The target is pyridoxamine 5'-phosphate oxidase from Solirubrobacterales.

Target sequence: MDALPDWPEGTVTVLSTGAGDPHAIPVSTAVRRGDRALAFALALRRESLVRLRSDPRCAVTILAEGLSFTVHGRATVERELERIAVVRVDVDSISDHASLRFEIDAGVAWHWTSADAAEGDAETRSALRGRDDD

Starting minibinder sequence: QRFSRARRRIQEFVDALVSGSLSAEELKEALEDAINALEDEMYFIEVPSDEEFHEALNELLSGLSPEEYAAWEAFVREHFADDEFLQEFLRRRQ

The predicted pose of the binder on its target:
Amino acid sequence: MDALPDWPEGTVTVLSTGAGDPHAIPVSTAVRRGDRALAFALALRRESLVRLRSDPRCAVTILAEGLSFTVHGRATVERELERIAVVRVDVDSISDHASLRFEIDAGVAWHWTSADAAEGDAETRSALRGRDDD
Amino acid sequence: QRFSRARRRIQEFVDALVSGSLSAEELKEALEDAINALEDEMYFIEVPSDEEFHEALNELLSGLSPEEYAAWEAFVREHFADDEFLQEFLRRRQ
Repeated sequence: MDALPDWPEGTVTVLSTGAGDPHAIPVSTAVRRGDRALAFALALRRESLVRLRSDPRCAVTILAEGLSFTVHGRATVERELERIAVVRVDVDSISDHASLRFEIDAGVAWHWTSADAAEGDAETRSALRGRDDD
Repeated sequence: QRFSRARRRIQEFVDALVSGSLSAEELKEALEDAINALEDEMYFIEVPSDEEFHEALNELLSGLSPEEYAAWEAFVREHFADDEFLQEFLRRRQ
């Protein structure tokens, strides 16, 4: 796999950071930025963001319908807004886990339990699309 | 228990604060580390609302004794006076 595929909005991914002890969190905001880049949002006080500022090396694992792969890359804070950092990952390599022996039927199903949470998520995703293009 | 890493760090902060074992600068870093862990343990909530943050922080602090809480509050009032999230938290507890 030389180029990132598309994946559904809201796909749960796992961000792994390598500064110090291994650390991993789920992230629901990962979006494709092109063949060799993706982005996601992190609140400004998140330990995972502190880790990425110290050591930009990271991995992002994506499991969704028909997809199983891990991105290895380097993170840069692309934009810093009032409450979030937009983090861009430039892809160094993609480990495609696909096999003829299995298929991923679905990613993790989840939903917001309040309108306020859904509104905050929509604002975050708007910031990820970039204001220059809109 | 929710926020297990943040709970451990906030207790370590308070223990160091009460014992006087750390400088004010080291204590600020220790408190920031606890807050960083709290927000990272809020997972899918990439931008928690002020209410969600305040609820999580209240839950975290509920494990402190009254004396420990008073020490934490006094430190935040003195050393985080320009931190609008923490100062608003203190105001809302009245």

All structures and binding changes here are computed rather than measured, with each outcome reflecting how a structure prediction model scores the variant's interface.

## Step 1: N36Y

Binder N36, in helix 2, rests against target R45 and E47, and its backbone hydrogen-bonds to that of E47. The predicted effect of a tyrosine here is negative, so the starting design remains the running best. The variant cannot be placed on the target with confidence. A bulky ring may not fit where the two backbones come so close.

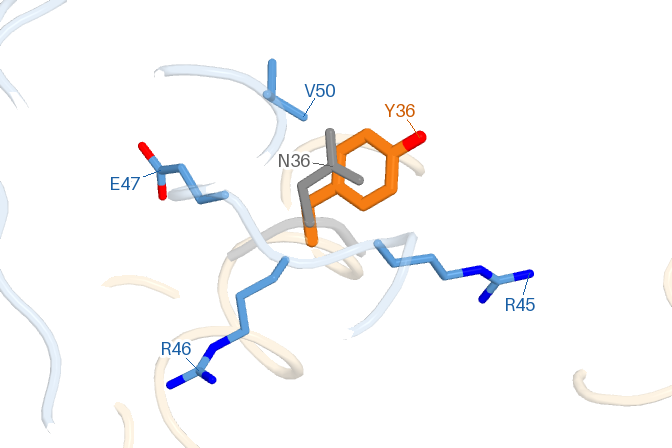
N36Y, with the old side chain in gray, the new one in orange, and target R45, R46, E47 and V50 in blue. Dashes in these pictures mark polar contacts in a single prediction; the description keeps to bonds found in a majority of the models.

## Step 2: F44R

F44, in the binder loop after helix 2, lies against target V12, P26 and W110. With arginine in its place, the design is expected to be a weaker binder and is set aside. No reliable complex emerges, plausibly because a charged side chain is a poor partner for this nonpolar patch.

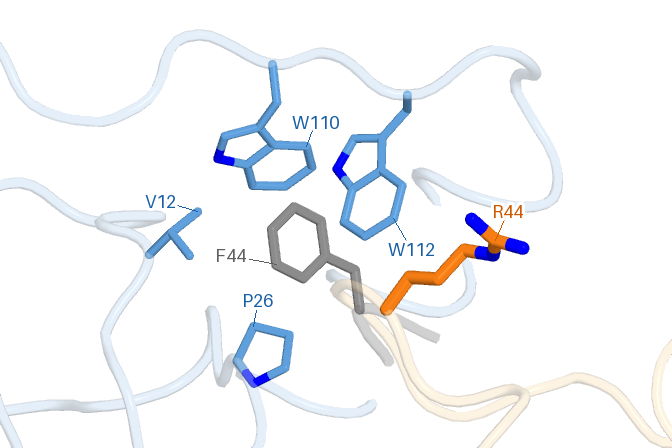
F44R beside target V12, P26, W110 and W112.

## Step 3: D40S

Binder D40, in helix 2, forms a salt bridge with target R46, hydrogen-bonds to H23 and S48, and touches I25 and the like-charged E47. The serine variant is predicted to bind more weakly, and D40 stays. The new pose is uncertain, but serine is shorter and neutral, and probably cannot serve all these polar partners at once.

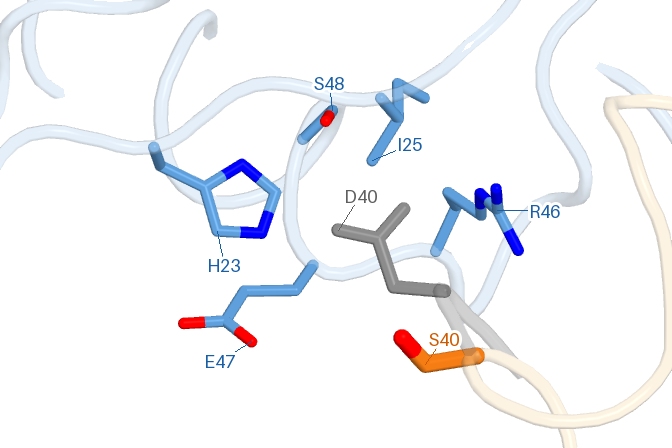
D40S with target H23, I25, R46, E47 and S48.

## Step 4: D50P

In binder helix 3, D50 makes a salt bridge with target R83. Its replacement by proline is inferior by the score and is dropped. The model offers no dependable contacts to inspect. Proline removes the charge and can also distort a helix, so either effect could be responsible.

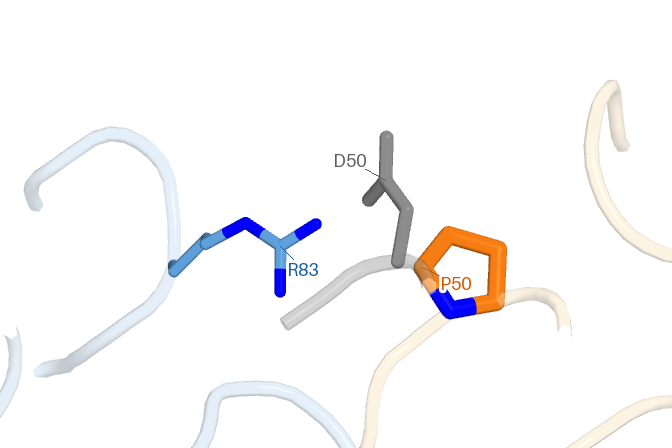
D50P next to target R83.

## Step 5: D40K/Y43F

This step changes binder D40, the partner of target H23, R46 and S48, along with loop residue Y43, which touches target P26 and hydrogen-bonds to R46 through its backbone. The pair has a negative predicted effect, and neither replacement is kept. The binder's placement becomes unclear. Putting a lysine beside the positive R46 is a likely cause, although the two replacements cannot be judged separately.

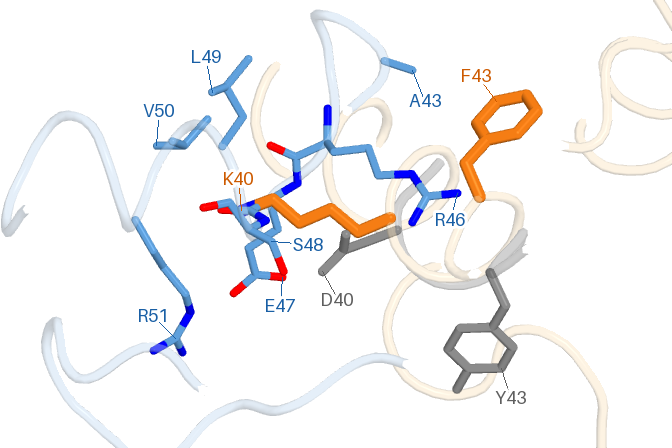
D40K/Y43F laid onto the earlier design's pose, near target A43, R46, E47 and S48.

## Step 6: E39Y

Binder E39, in helix 2, lies against target R45 and R46 without forming a salt bridge to either. With tyrosine here, the design is predicted to bind more tightly, and it becomes the running best.

Y39 keeps both arginine contacts and also reaches target A43, while binder F85 loses its packing against R45. The ring probably offers a broader surface to the arginines and the small alanine. An acid near positive residues is not necessarily the best choice when its role is mainly packing.

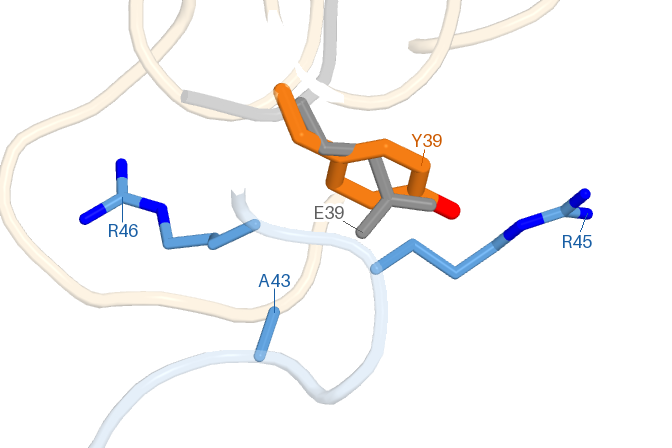
E39Y with target A43, R45 and R46.

## Step 7: E46D/V47L

In the new running best, binder loop residue E46 leans on target W112, and its neighbor V47 touches target A43, R83 and I84. Shortening the first and enlarging the second leaves predicted binding about the same, so the pair is not carried forward.

D46 and L47 keep the same partners. Binder I45 gains contact with W112, but Y39 loses target A43, and binder P48 loses a backbone hydrogen bond to R83. These shifts may offset one another.

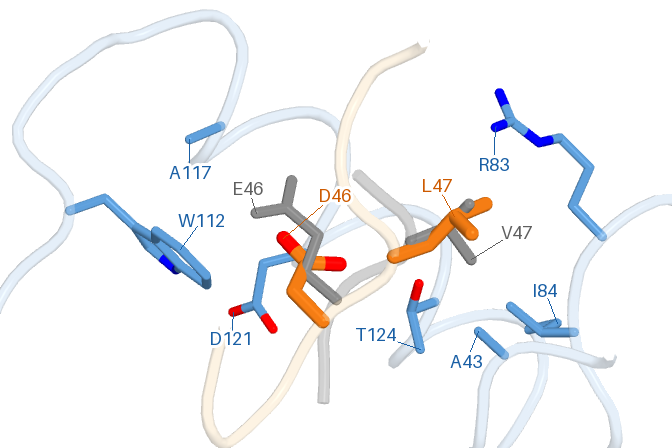
E46D/V47L among target A43, R83, I84 and W112.

## Step 8: F44Y

Binder F44 now contacts target V12, P26, S28 and W110, with a backbone hydrogen bond to R46. Tyrosine adds a hydroxyl to its ring. The variant is expected to be a weaker binder, and phenylalanine is retained.

Y44 only grazes target S28 and R46, leaving the nonpolar contacts behind. Together with the arginine of step 2, this suggests that the patch does not readily bury a polar group.

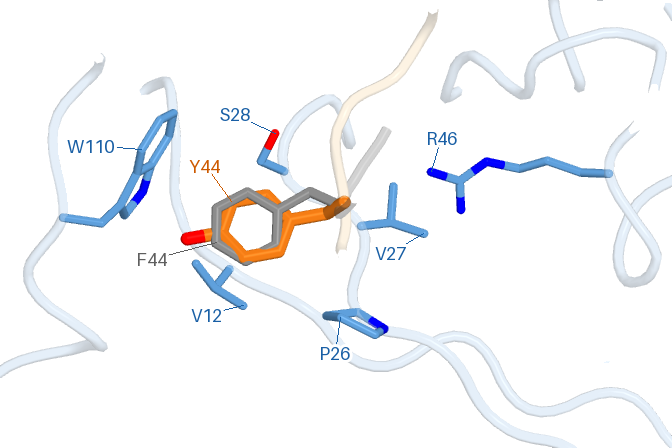
F44Y with target V12, P26, S28, R46 and W110.

## Step 9: R5K

R5, in binder helix 1, forms a salt bridge with target E47 and sits near the like-charged R51. Lysine is inferior by the score, so R5 remains. K5 keeps the salt bridge, stays near R51 and even adds a hydrogen bond to target H23. The contacts do not explain this result.

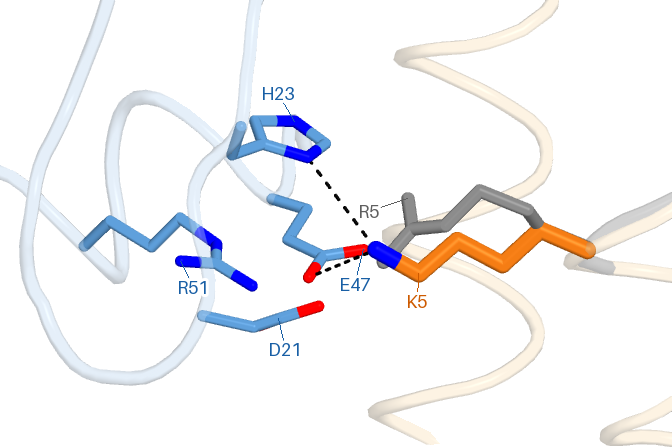
R5K near target D21, H23, E47 and R51.

## Step 10: E46G

Glycine removes the side chain with which binder E46 touches target W112. The predicted effect is negative, and the running best is unchanged.

G46 makes only faint contact with target T29 and A43. Binder I45 now meets target W110 and W112, while F44 loses W110. Lost packing and a more flexible backbone may let the loop settle less favorably.

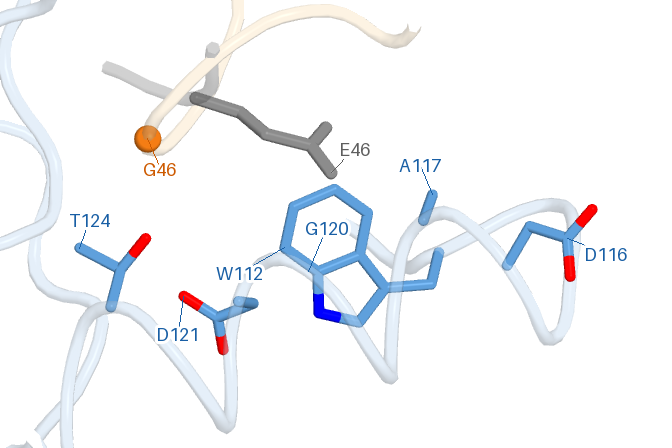
E46G with target W112, A117, G120 and T124.

## Step 11: N36R/E46H

Binder N36, which lies against target R45 and E47, becomes arginine, while binder E46, beside target W112, becomes histidine. This variant is predicted to bind far more weakly and is discarded. It has no trustworthy pose. An arginine at 36 could crowd and repel R45, but the histidine may contribute to the loss as well.

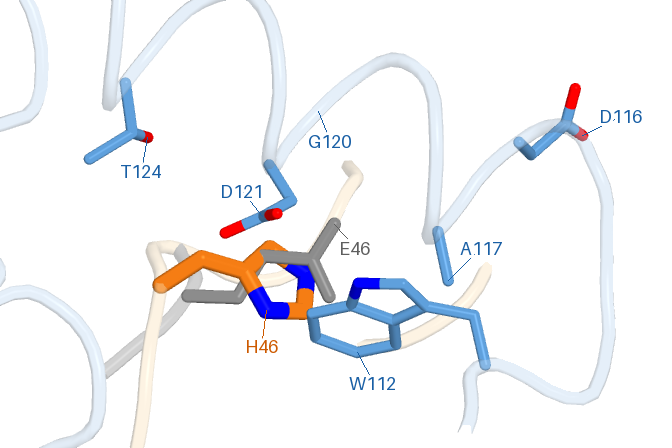
The E46H replacement, with target W112, D116, D121 and T124.

## Step 12: A37Y

Binder A37, in helix 2, only brushes target E47. A tyrosine here gives what is expected to be a weaker binder, so alanine stays.

Y37 touches target H23 and E47 and hydrogen-bonds to R51. However, binder R5 and R9 both lose their salt bridges to E47, and N36 loses its packing against target R45. The ring seems to displace interactions worth more than those it adds, which is why a replacement should be judged across the whole interface.

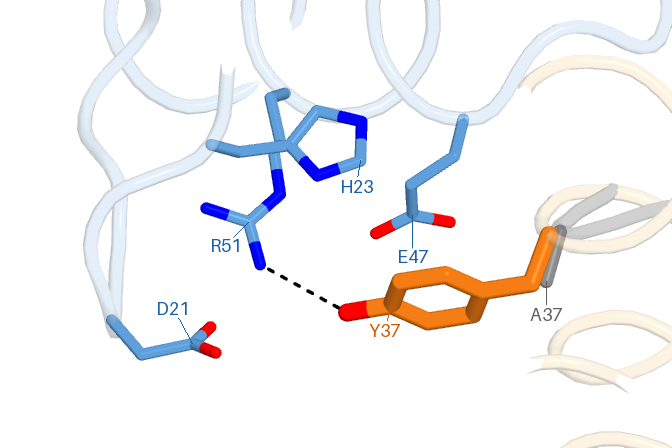
A37Y beside target D21, H23, E47 and R51.

## Step 13: Y43R

In the running best, binder Y43 engages target R46 through a backbone hydrogen bond. Arginine at this position is far inferior by the score and is not kept. The model cannot settle on a bound arrangement. Even where the contact runs through the backbone, the side chain can matter, here perhaps by bringing positive charge close to R46.

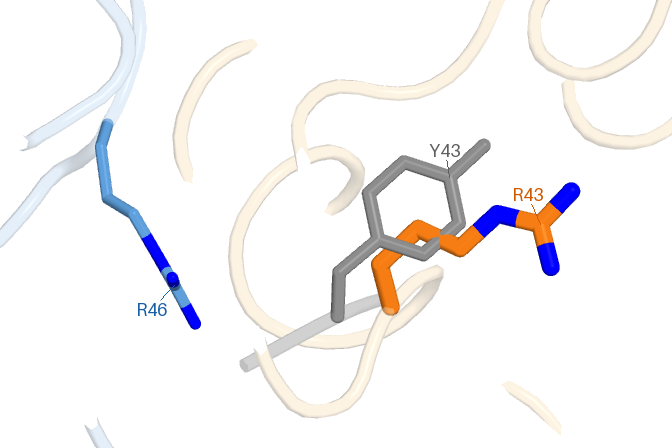
Y43R next to target R46.

## Step 14: D40T/Y43W

Threonine replaces binder D40 in its network with target H23, R46 and S48, and tryptophan replaces Y43, whose backbone bonds to R46. The predicted effect is strongly negative, leaving the E39Y design as the running best. No reliable contacts are available. Loss of the aspartate is the natural suspect, given step 3, but this pair alone cannot clear the tryptophan.

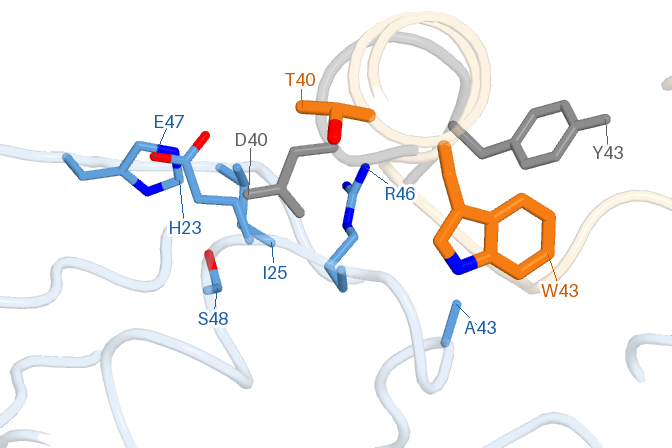
D40T/Y43W with target H23, I25, R46, E47 and S48.

## Step 15: Y43W/V47T

The same tryptophan at binder position 43, beside target R46, now comes with a threonine in place of V47, which touches target A43, R83 and I84. The variant is superior by the score, and both replacements join E39Y in the running best.

W43 keeps the backbone hydrogen bond to R46. T47 gives up the valine's contacts and only skims target G120 and T124, while binder E46 gains a salt bridge with target R46. A loop shift that allows this bridge may explain the gain, though neither replacement can be credited alone. Since tryptophan is tolerated here, D40T looks the likelier cause of the loss in step 14.

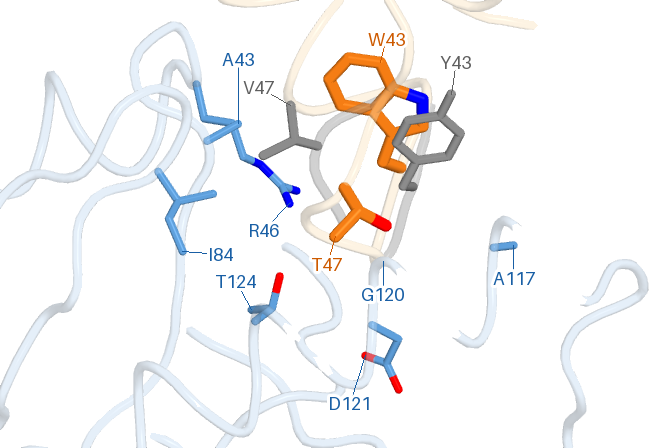
Y43W/V47T among target A43, R46, I84, G120 and T124.

## Step 16: N36D

Binder N36 still sits against target R45 and E47, bonded backbone to backbone with the latter. Aspartate has nearly the same shape but carries a negative charge. The variant is expected to be a much weaker binder, and N36 is retained.

The pose is unresolved, but repulsion from E47 is a plausible reason. With tyrosine also disfavored, the position appears to suit a side chain that is both compact and neutral.

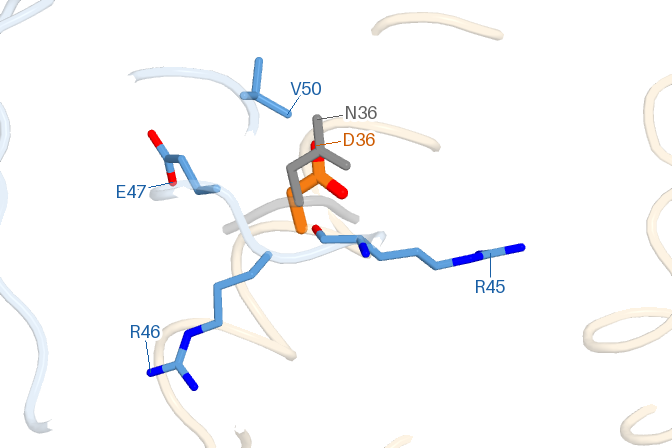
N36D with target R45, R46, E47 and V50.

## Step 17: F85E

F85, in binder helix 5, has only marginal contact with target R45. The glutamate variant is predicted to bind more tightly and becomes the running best. E85 forms salt bridges with target R45 and R83. The gain probably comes from exchanging an underused nonpolar ring for a charge that complements both arginines.

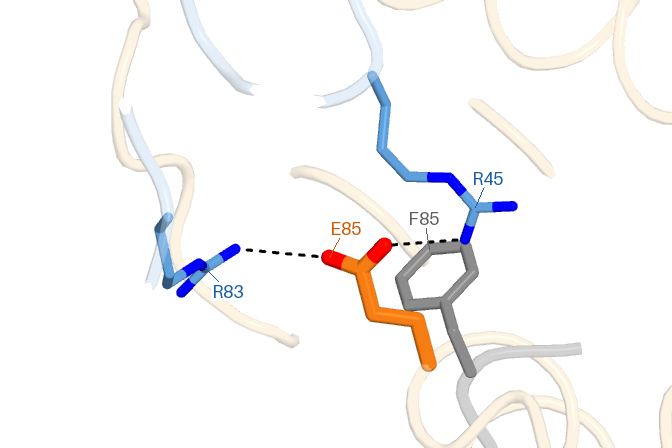
F85E beside target R45 and R83.

## Step 18: D40S/W43F

Binder D40 still bonds to target H23, R46 and S48, and W43 now rests on target P26. Replacing them with serine and phenylalanine has a large negative predicted effect, so neither change is adopted.

F43 keeps the P26 contact, but S40 is left with just a hydrogen bond to the backbone of target E47. Binder E32 also loses a salt bridge to target R45. The collapse of the D40 network is the likely main cause, in line with step 3, although the smaller ring may add to it.

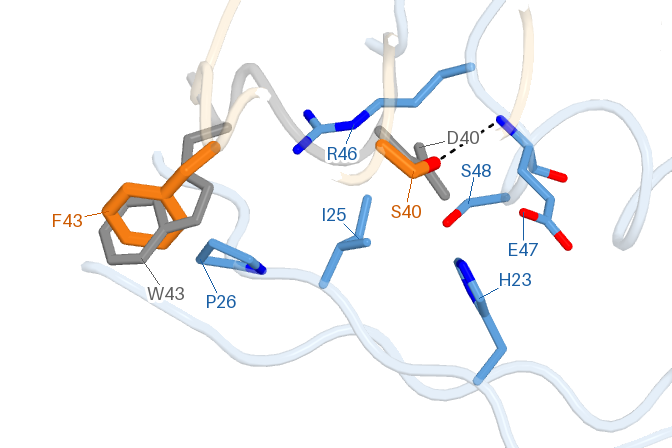
D40S/W43F with target H23, P26, R46, E47 and S48.

## Step 19: E85D

Binder E85 bridges target R45 and R83, and aspartate offers the same charge on a shorter side chain. The predicted effect is positive, and D85 is carried forward. It makes the same salt bridges, so the contacts alone do not explain the gain. A shorter side chain may give up less freedom of movement on binding.

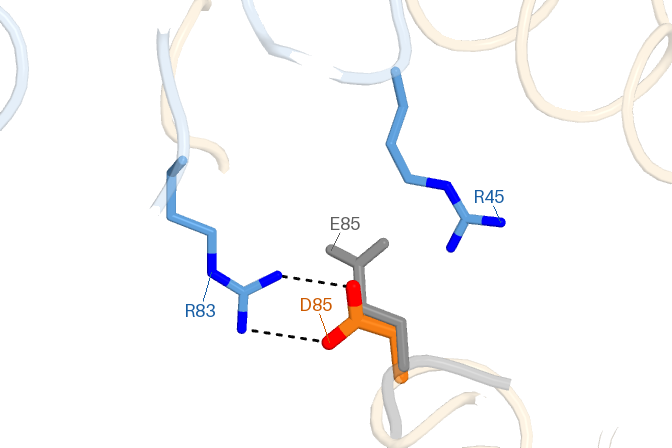
E85D beside target R45 and R83.

## The best design overall

The top-ranked variant carries E39Y/Y43W/V47T/F85D relative to the start. It is predicted to bind far more tightly than the starting design, and its interface is modelled with confidence.

Final sequence: QRFSRARRRIQEFVDALVSGSLSAEELKEALEDAINALYDEMWFIETPSDEEFHEALNELLSGLSPEEYAAWEAFVREHFADDEDLQEFLRRRQ

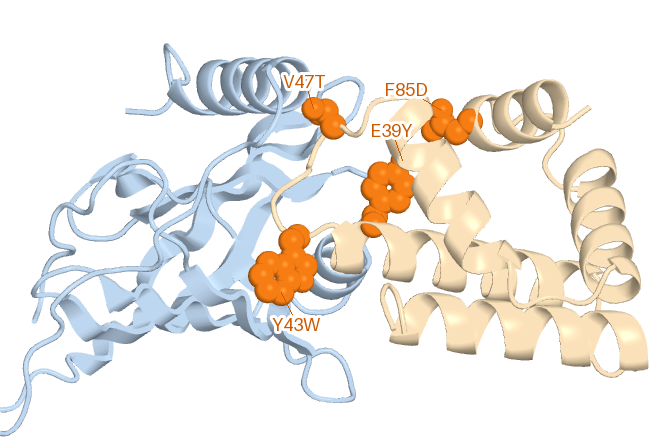
The whole final complex, with the target in pale blue, the binder in pale orange, and side chains that differ from the start as orange spheres.

## What this target wants from a binder

The predictions favor a binder whose helix 2 lies closely along the target stretch from R45 to S48. They prefer aspartate at binder position 40 to engage target H23, R46 and S48, a compact, neutral asparagine at 36, and tyrosine at 39 to cover target A43, R45 and R46.

In the binder loop, they favor phenylalanine at 44 against the nonpolar patch of target V12, P26, W110 and W112, an aromatic residue at 43, and an acid at 46. Tryptophan at 43 and threonine at 47 are supported only as a pair. Around this core, the best model matches charges. Binder R5 and R9 pair with target E47, binder E32 and D83 pair with target R45, and an acid at 85, preferably aspartate, reaches both target R45 and R83.

The predictions argue against giving up D40, adding bulk or charge at 36, or placing a large ring at 37. They also disfavor arginine at 43, polar groups at 44, glycine at 46, proline at 50 and lysine in place of R5.